The starting design is a 73-residue minibinder directed at a PLAT domain-containing protein from a Deltaproteobacteria bacterium.

Target sequence: MTLRGMVVQLNTGTARQAGTDDALYIGISGTAGGREFPLDVAWFDDFERRSRVKYVLGEVWEGDALAGARDPKMARSGWNDPSLFYVGFDAIDRVYLRKQSGRGERDDDAYELDEVEVRLYAESPRKRIFRCNTGIWLGTVYGTQVWLPEVSDADRSVTLRT

Starting design: QDVLFKANVAGLPDEEVSNFIQKIVSETAEDLAKKILGPEAEKYDFWPQWQRIEKISDGRYIFRVTLLKEPIQ

The two are predicted to dock like this:
Amino acid sequence: MTLRGMVVQLNTGTARQAGTDDALYIGISGTAGGREFPLDVAWFDDFERRSRVKYVLGEVWEGDALAGARDPKMARSGWNDPSLFYVGFDAIDRVYLRKQSGRGERDDDAYELDEVEVRLYAESPRKRIFRCNTGIWLGTVYGTQVWLPEVSDADRSVTLRT
Amino acid sequence: QDVLFKANVAGLPDEEVSNFIQKIVSETAEDLAKKILGPEAEKYDFWPQWQRIEKISDGRYIFRVTLLKEPIQ
Repeated sequence: MTLRGMVVQLNTGTARQAGTDDALYIGISGTAGGREFPLDVAWFDDFERRSRVKYVLGEVWEGDALAGARDPKMARSGWNDPSLFYVGFDAIDRVYLRKQSGRGERDDDAYELDEVEVRLYAESPRKRIFRCNTGIWLGTVYGTQVWLPEVSDADRSVTLRT
Repeated sequence: QDVLFKANVAGLPDEEVSNFIQKIVSETAEDLAKKILGPEAEKYDFWPQWQRIEKISDGRYIFRVTLLKEPIQ
């Protein structure tokens, strides 16, 4: 069963300087391999303080049907399409969010994550949900990535702010 | 572009194997970017893809790491 799509709900914190100009990536991994997917869109102000943004990559289930992919230009080029990933949907065991750090000419632009939820979609209507809702900073002094635990159906009552 | 690395995860709990491999991949990708691009690395966004291509023995694997990159606008 192949991975077909990914929805990332990204909620940026409220602290002064919570946003970042650094890149953010969603990583998926398993023992057979993995890949990262950039979230940055060059013509859009990504990762702004207090923002609540949904990124849709590839195809997702809407009701009982797969919806067509959002325009790949919105989520970078066609190589950012989850369906091009070769590791099977069920072979994924970890999801993480990574902030770029240590880049070039300026100080680390730390990022305050409020909440993040990643939904993975397959060829079947099955979905897998991974979430971090404990608010954290990402950066050189805090650590540049966070693992997202998989959410059971019982945990569906925990609501991300949108 | 591509680089191979050997991973020895024998003795690790199963739930830690993926984290360990990803950590090595992250370090490998960063080193590769610096080595290939040097000062030009500041002009690119880059991120890894990795694939297990061989099982040498139980807990010993060969991975291929691919550096994906795109020019910063």

The binder meets the target mainly through its first helix and second strand. On the helix, Ser18, Asn19 and Gln22 face a patch of target sheet that includes Ser29, Asp93, Arg94, Tyr96 and Trp147. On the strand, Pro48, Trp50 and Arg52 pair backbone to backbone with target Glu36, Gly34 and Ala32. All structures and binding outcomes here are predictions, with no experimental measurements behind them. Each variant is made from the template, the best design so far, and compared with it.

The binder is first altered by replacing Phe46 with Leu, and its predicted grip on the target is greatly loosened. This second-strand phenylalanine only grazes target Tyr25 and Arg98, and leucine retains just the light contact with Tyr25. Binder Asn19 also loses its hydrogen bond and packing with target Arg94. The small local change does not readily explain so large an effect.

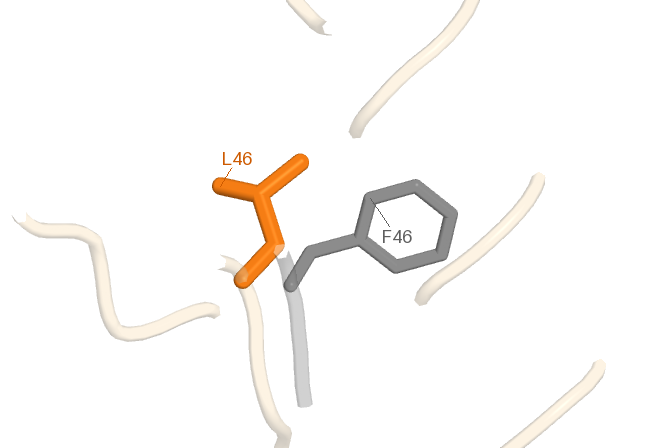
Phe46 to Leu, with the old side chain in gray and the new in orange; target residues, blue in other close-ups, are too distant to be drawn. In every panel, a dashed line is a polar contact in that particular model; only those that persist from model to model count as bonds in the text.

When Ile21 to Gln and Glu70 to Met are applied together, contact with the target should weaken. Gln21, on the helix, remains marginal to the interface. On the third strand, Met70 trades a salt bridge with target Arg76 for packing against target Trp79, while the helix loses its hydrogen bonds to target Arg94. These polar losses may be responsible, but the two replacements cannot be separated.

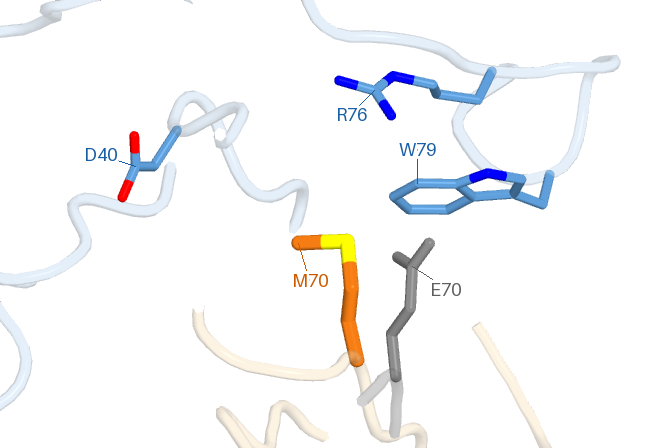
Glu70 to Met, with target Asp40, Arg76 and Trp79.

Gln22 to Ile leaves predicted binding about the same. Isoleucine still rests against target Tyr96, but gives up the glutamine's hydrogen bonds to target Tyr96 and Gln145 and its contact with Trp147. Those bonds appear to bring little net benefit, perhaps because water can satisfy the same groups. The template keeps Gln22.

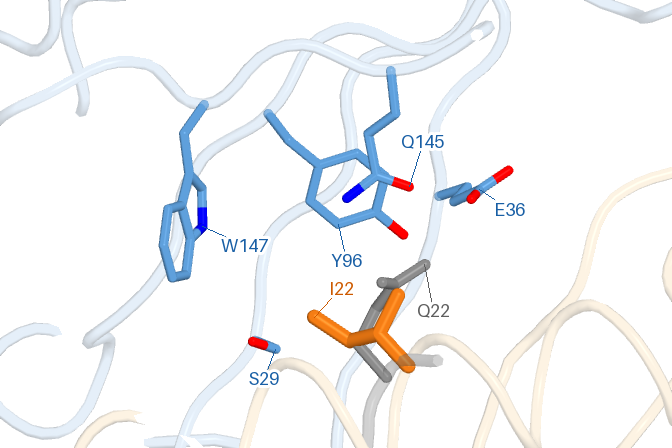
Gln22 to Ile, with target Ser29, Glu36, Tyr96, Gln145 and Trp147.

The binder is next altered by Ser18 to Glu and Leu68 to Phe, which loosens its modelled grip. Glu18 keeps a hydrogen bond to target Ser29, but places a negative charge beside target Asp93, formerly a hydrogen-bond partner of the serine. On the third strand, Phe68 only brushes target Arg35, against which leucine packs. Charge repulsion and poorer packing are both plausible causes.

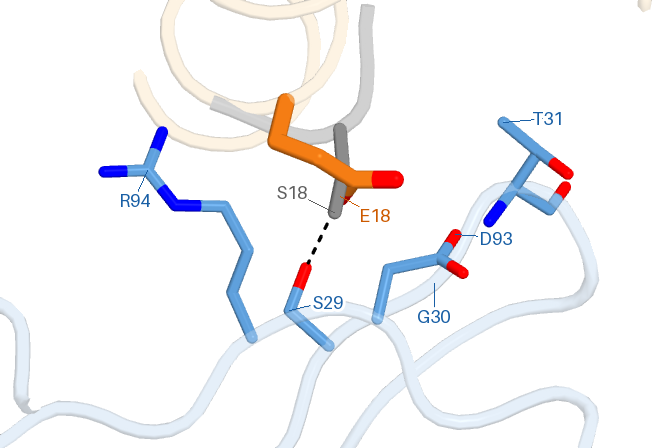
Ser18 to Glu, with target Ser29, Gly30, Thr31, Asp93 and Arg94.

With Phe63 to His and Lys69 to Asn applied, binding should weaken sharply. In the template, Phe63 lies lightly against target Thr31, Ala32 and Gly33, and Lys69 has no stable partner on the target. The variant cannot be placed on the target reliably, so its contacts offer no explanation, and neither third-strand replacement can be singled out.

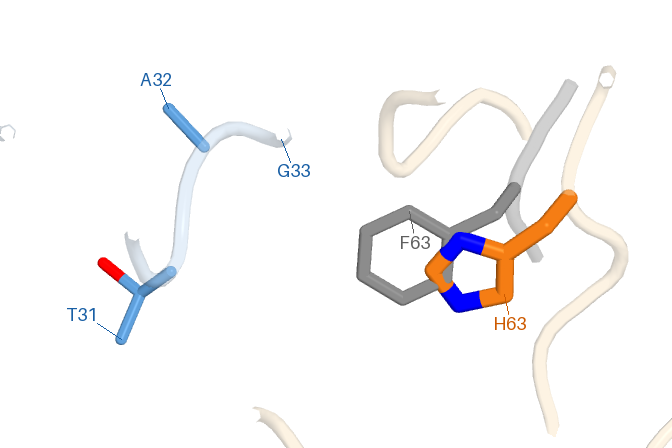
Phe63 to His, with target Thr31, Ala32 and Gly33.

Ala29 to Met combined with Phe63 to Tyr strengthens predicted binding. Helix position 29 makes no lasting target contact before or after. Tyrosine keeps the aromatic ring at position 63 and adds a hydroxyl that hydrogen-bonds to the backbone of target Thr31. Binder Asp14 and Ser18 also gain contacts with that threonine. Better anchoring of this target loop is a reasonable inference, although this variant alone cannot divide the credit. Both replacements enter the template.

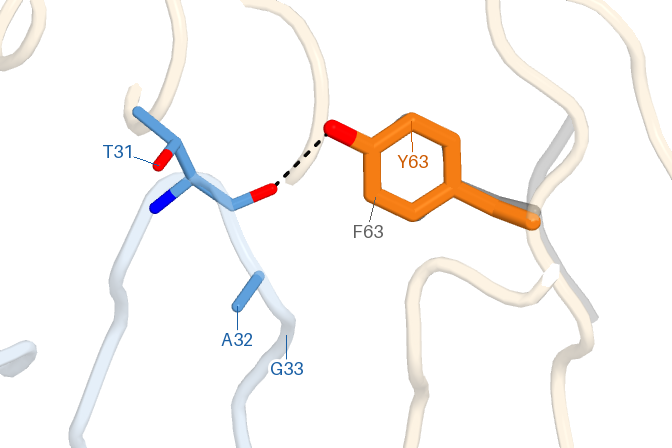
Phe63 to Tyr, with target Thr31, Ala32 and Gly33.

The new template is altered on its helix by Asp14 to Pro and Asn19 to Asp, and its expected grip stays much as it was. Pro14 removes a negative charge near target Asp93 but loses close packing with target Thr31. Asp19 forms a salt bridge with target Arg94 in place of the asparagine's hydrogen bond and its packing against target Arg94 and Trp147. Gains and losses may cancel, and neither replacement is kept.

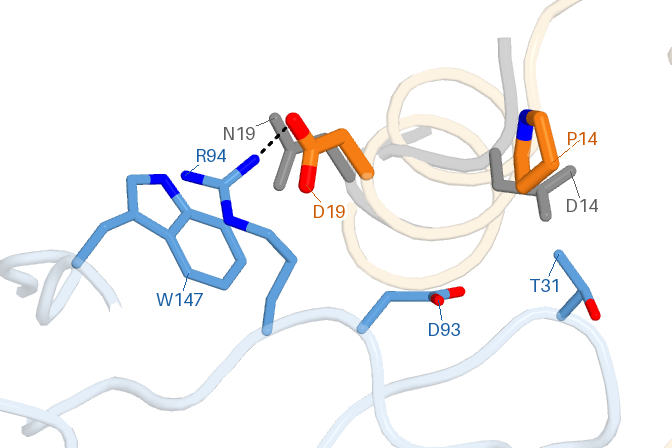
Asn19 to Asp and Asp14 to Pro, with target Thr31, Asp93, Arg94 and Trp147.

When Asp14 to Ile is applied alone, binding should persist essentially unchanged. Isoleucine removes both the like-charge pairing with target Asp93 and the packing against target Thr31, and finds no consistent contact of its own. The aspartate's net contribution therefore seems small, and the template stands.

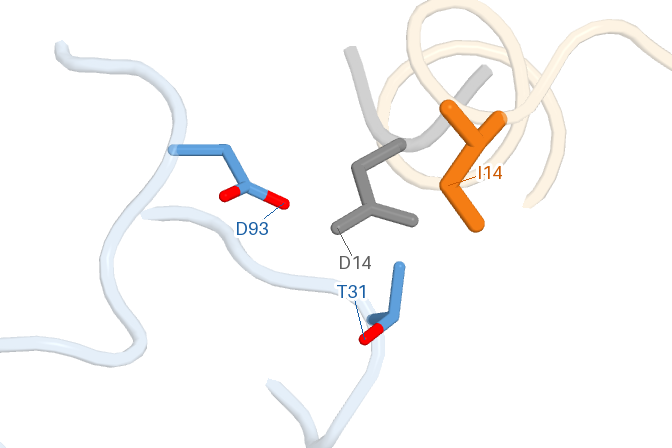
Asp14 to Ile, with target Thr31 and Asp93.

Asp14 to Ser together with Pro48 to Asn leaves computed binding about level. Ser14 only skims target Thr31 and Asp93. Asn48 preserves the backbone pairing with target Glu36 and exchanges the proline's packing for further hydrogen bonding to that residue, while binder Ser18 and Tyr63 lose their bonds to the target Thr31 backbone. The pair appears tolerated but is not carried forward.

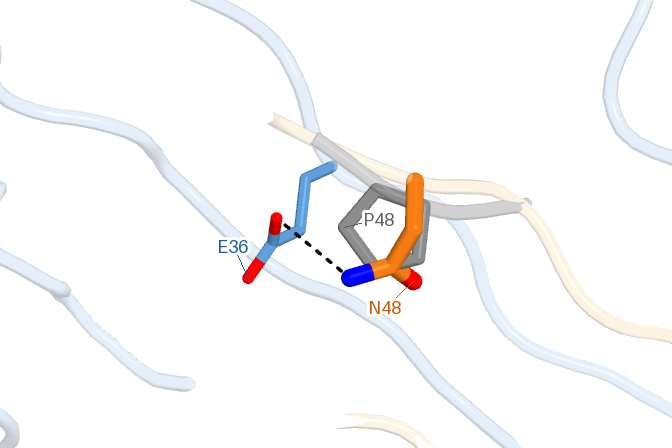
Pro48 to Asn, with target Glu36.

The binder is then altered by Ala41 to Leu, and its predicted grip is thereby tightened. This loop position goes from a glancing contact with target Arg103 to a hydrogen bond made through the binder's backbone, although binder Gln22 loses its bond to target Gln145. Because the new bond does not involve the leucine side chain, the larger residue may act indirectly by settling the loop. Leu41 joins the template.

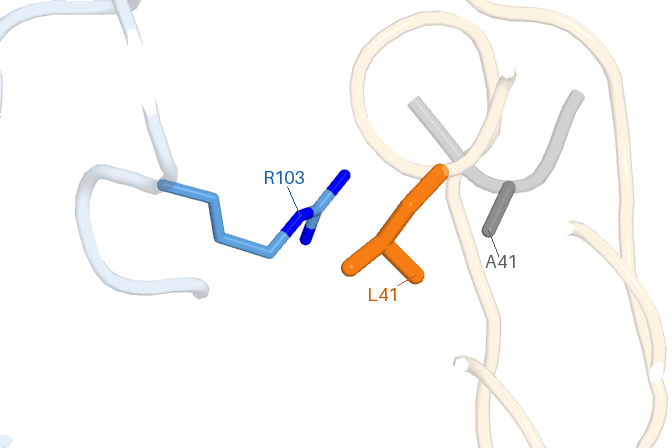
Ala41 to Leu, with target Arg103.

When Pro48 to Asp is applied, contact with the target should weaken markedly. The backbone pairing with target Glu36 survives, but a carboxylate now sits close to that acidic side chain, and binder Trp50 loses packing against target Ser29 and Arg35. New backbone hydrogen bonds from binder Tyr44 and Phe46 do not compensate. Since the similarly sized, neutral asparagine is tolerated in an earlier variant, charge repulsion is a likelier cause than loss of the proline ring.

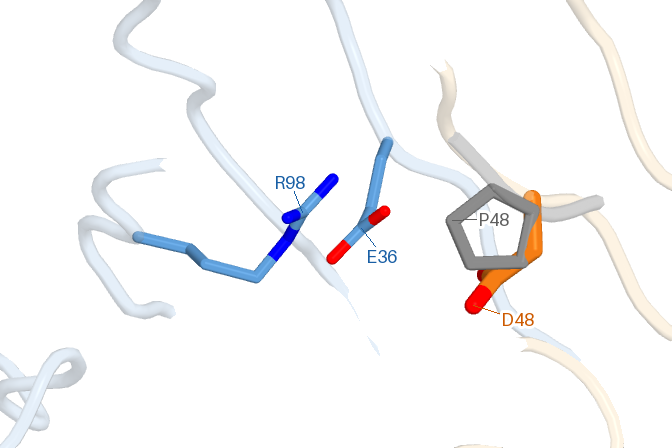
Pro48 to Asp, with target Glu36 and Arg98.

Asn19 to Thr strengthens modelled binding to the target. Threonine maintains a hydrogen bond to target Arg94 and shifts its packing from that arginine to target Trp147. Nearby, binder Glu15 gains packing against Arg94, and binder Ser18 engages target Ser29 more closely. With both a hydroxyl and a methyl group, threonine may suit this mixed charged and aromatic patch. Thr19 is carried forward.

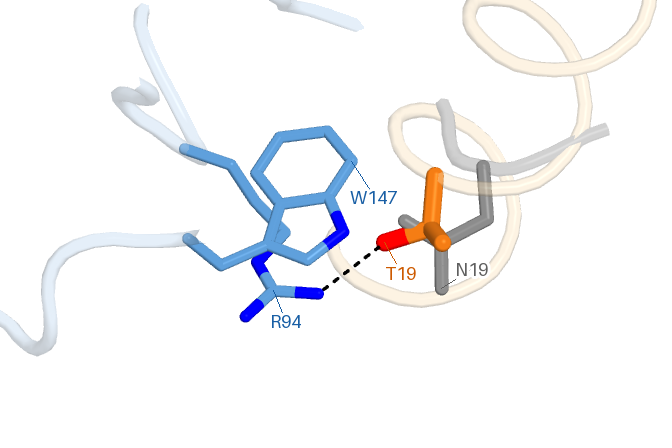
Asn19 to Thr, with target Arg94 and Trp147.

The binder is altered by returning Tyr63 to Phe, and its computed grip loosens. Without the hydroxyl, the hydrogen bond to the target Thr31 backbone disappears and the ring makes only faint contact. Binder Asp14 and Glu15 also lose packing. Since Met29 is still present, this variant isolates a benefit from the tyrosine, which stays in the template.

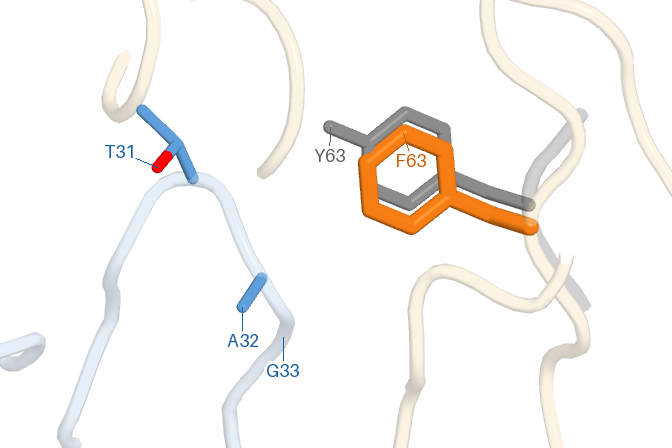
Tyr63 to Phe, with target Thr31, Ala32 and Gly33.

When Gln49 to Phe is applied, binding should become far weaker. The glutamine sits within the binder's paired strand, against target Arg35 and Phe85. No dependable bound arrangement emerges for the variant, so its contacts are unknown. A rigid, bulky ring may simply not fit the space that the flexible polar chain occupies.

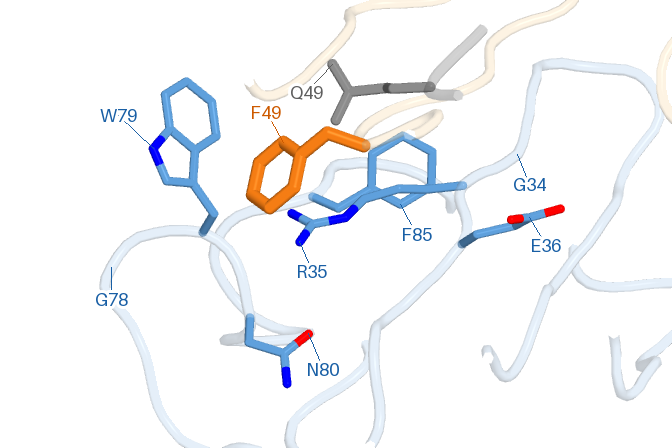
Gln49 to Phe, overlaid on the template's pose, with target residues including Arg35, Trp79 and Phe85.

Ser18 to Ala leaves predicted binding roughly unchanged. Alanine loses the serine's hydrogen bonds to target Asp93 and the Thr31 backbone, but retains its own backbone bond to target Ser29 and still nestles against Ser29 and Gly30. Close fit of a small residue may matter more than the hydroxyl, a reading consistent with the earlier glutamate variant. Ser18 is retained.

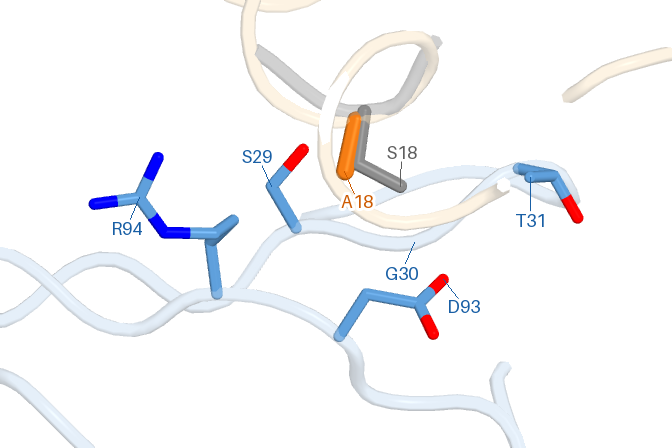
Ser18 to Ala, with target Ser29, Gly30, Thr31, Asp93 and Arg94.

The binder is altered by Tyr63 to Trp, and its expected grip is kept about as it was. Tryptophan packs against target Thr31 instead of hydrogen-bonding to its backbone. Given the poorer result with phenylalanine, the position seems to reward firm contact with Thr31 by either means. The template keeps Tyr63.

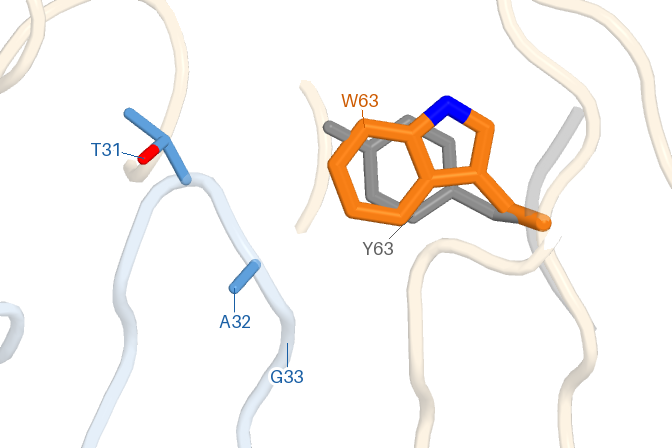
Tyr63 to Trp, with target Thr31, Ala32 and Gly33.

The best design overall carries Asn19 to Thr, Ala29 to Met, Ala41 to Leu and Phe63 to Tyr. It is predicted to bind far better than the starting design, and its interface is modelled with confidence.

Final design: QDVLFKANVAGLPDEEVSTFIQKIVSETMEDLAKKILGPELEKYDFWPQWQRIEKISDGRYIYRVTLLKEPIQ

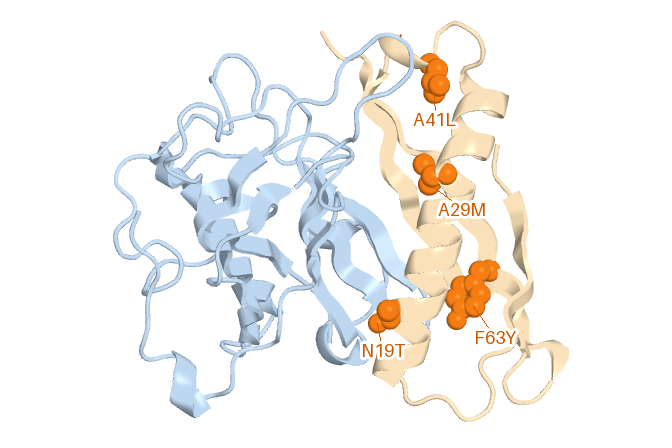
The final complex, with the target in pale blue, the binder in pale orange and side chains that differ from the start as orange spheres.

Against this target, the predictions favor a binder strand that pairs with target Ala32, Gly34 and Glu36, beside a helix covering the patch around target Arg94 and Trp147. On the strand, they favor Phe over Leu at position 46, an uncharged Pro or Asn at 48, and Gln over Phe at 49. Binder Trp47, Trp50 and Arg52 supply much of the remaining contact, although no variant tests them. On the helix, a small Ser or Ala suits position 18 and Thr is preferred at 19, while positions 14 and 22 accept the alternatives tried. Binder position 63 does best with Tyr or Trp, aromatic residues able to engage target Thr31. Leu is favored over Ala in the loop at 41, whereas Met29 has no demonstrated benefit of its own.

The predictions argue against an acidic side chain at binder position 48, beside target Glu36. Less certainly, because the evidence comes from paired replacements, they also discourage Glu at position 18, near target Asp93, and His at 63. Added hydrogen bonds or salt bridges do not reliably improve predicted binding, and are best weighed against the packing they displace.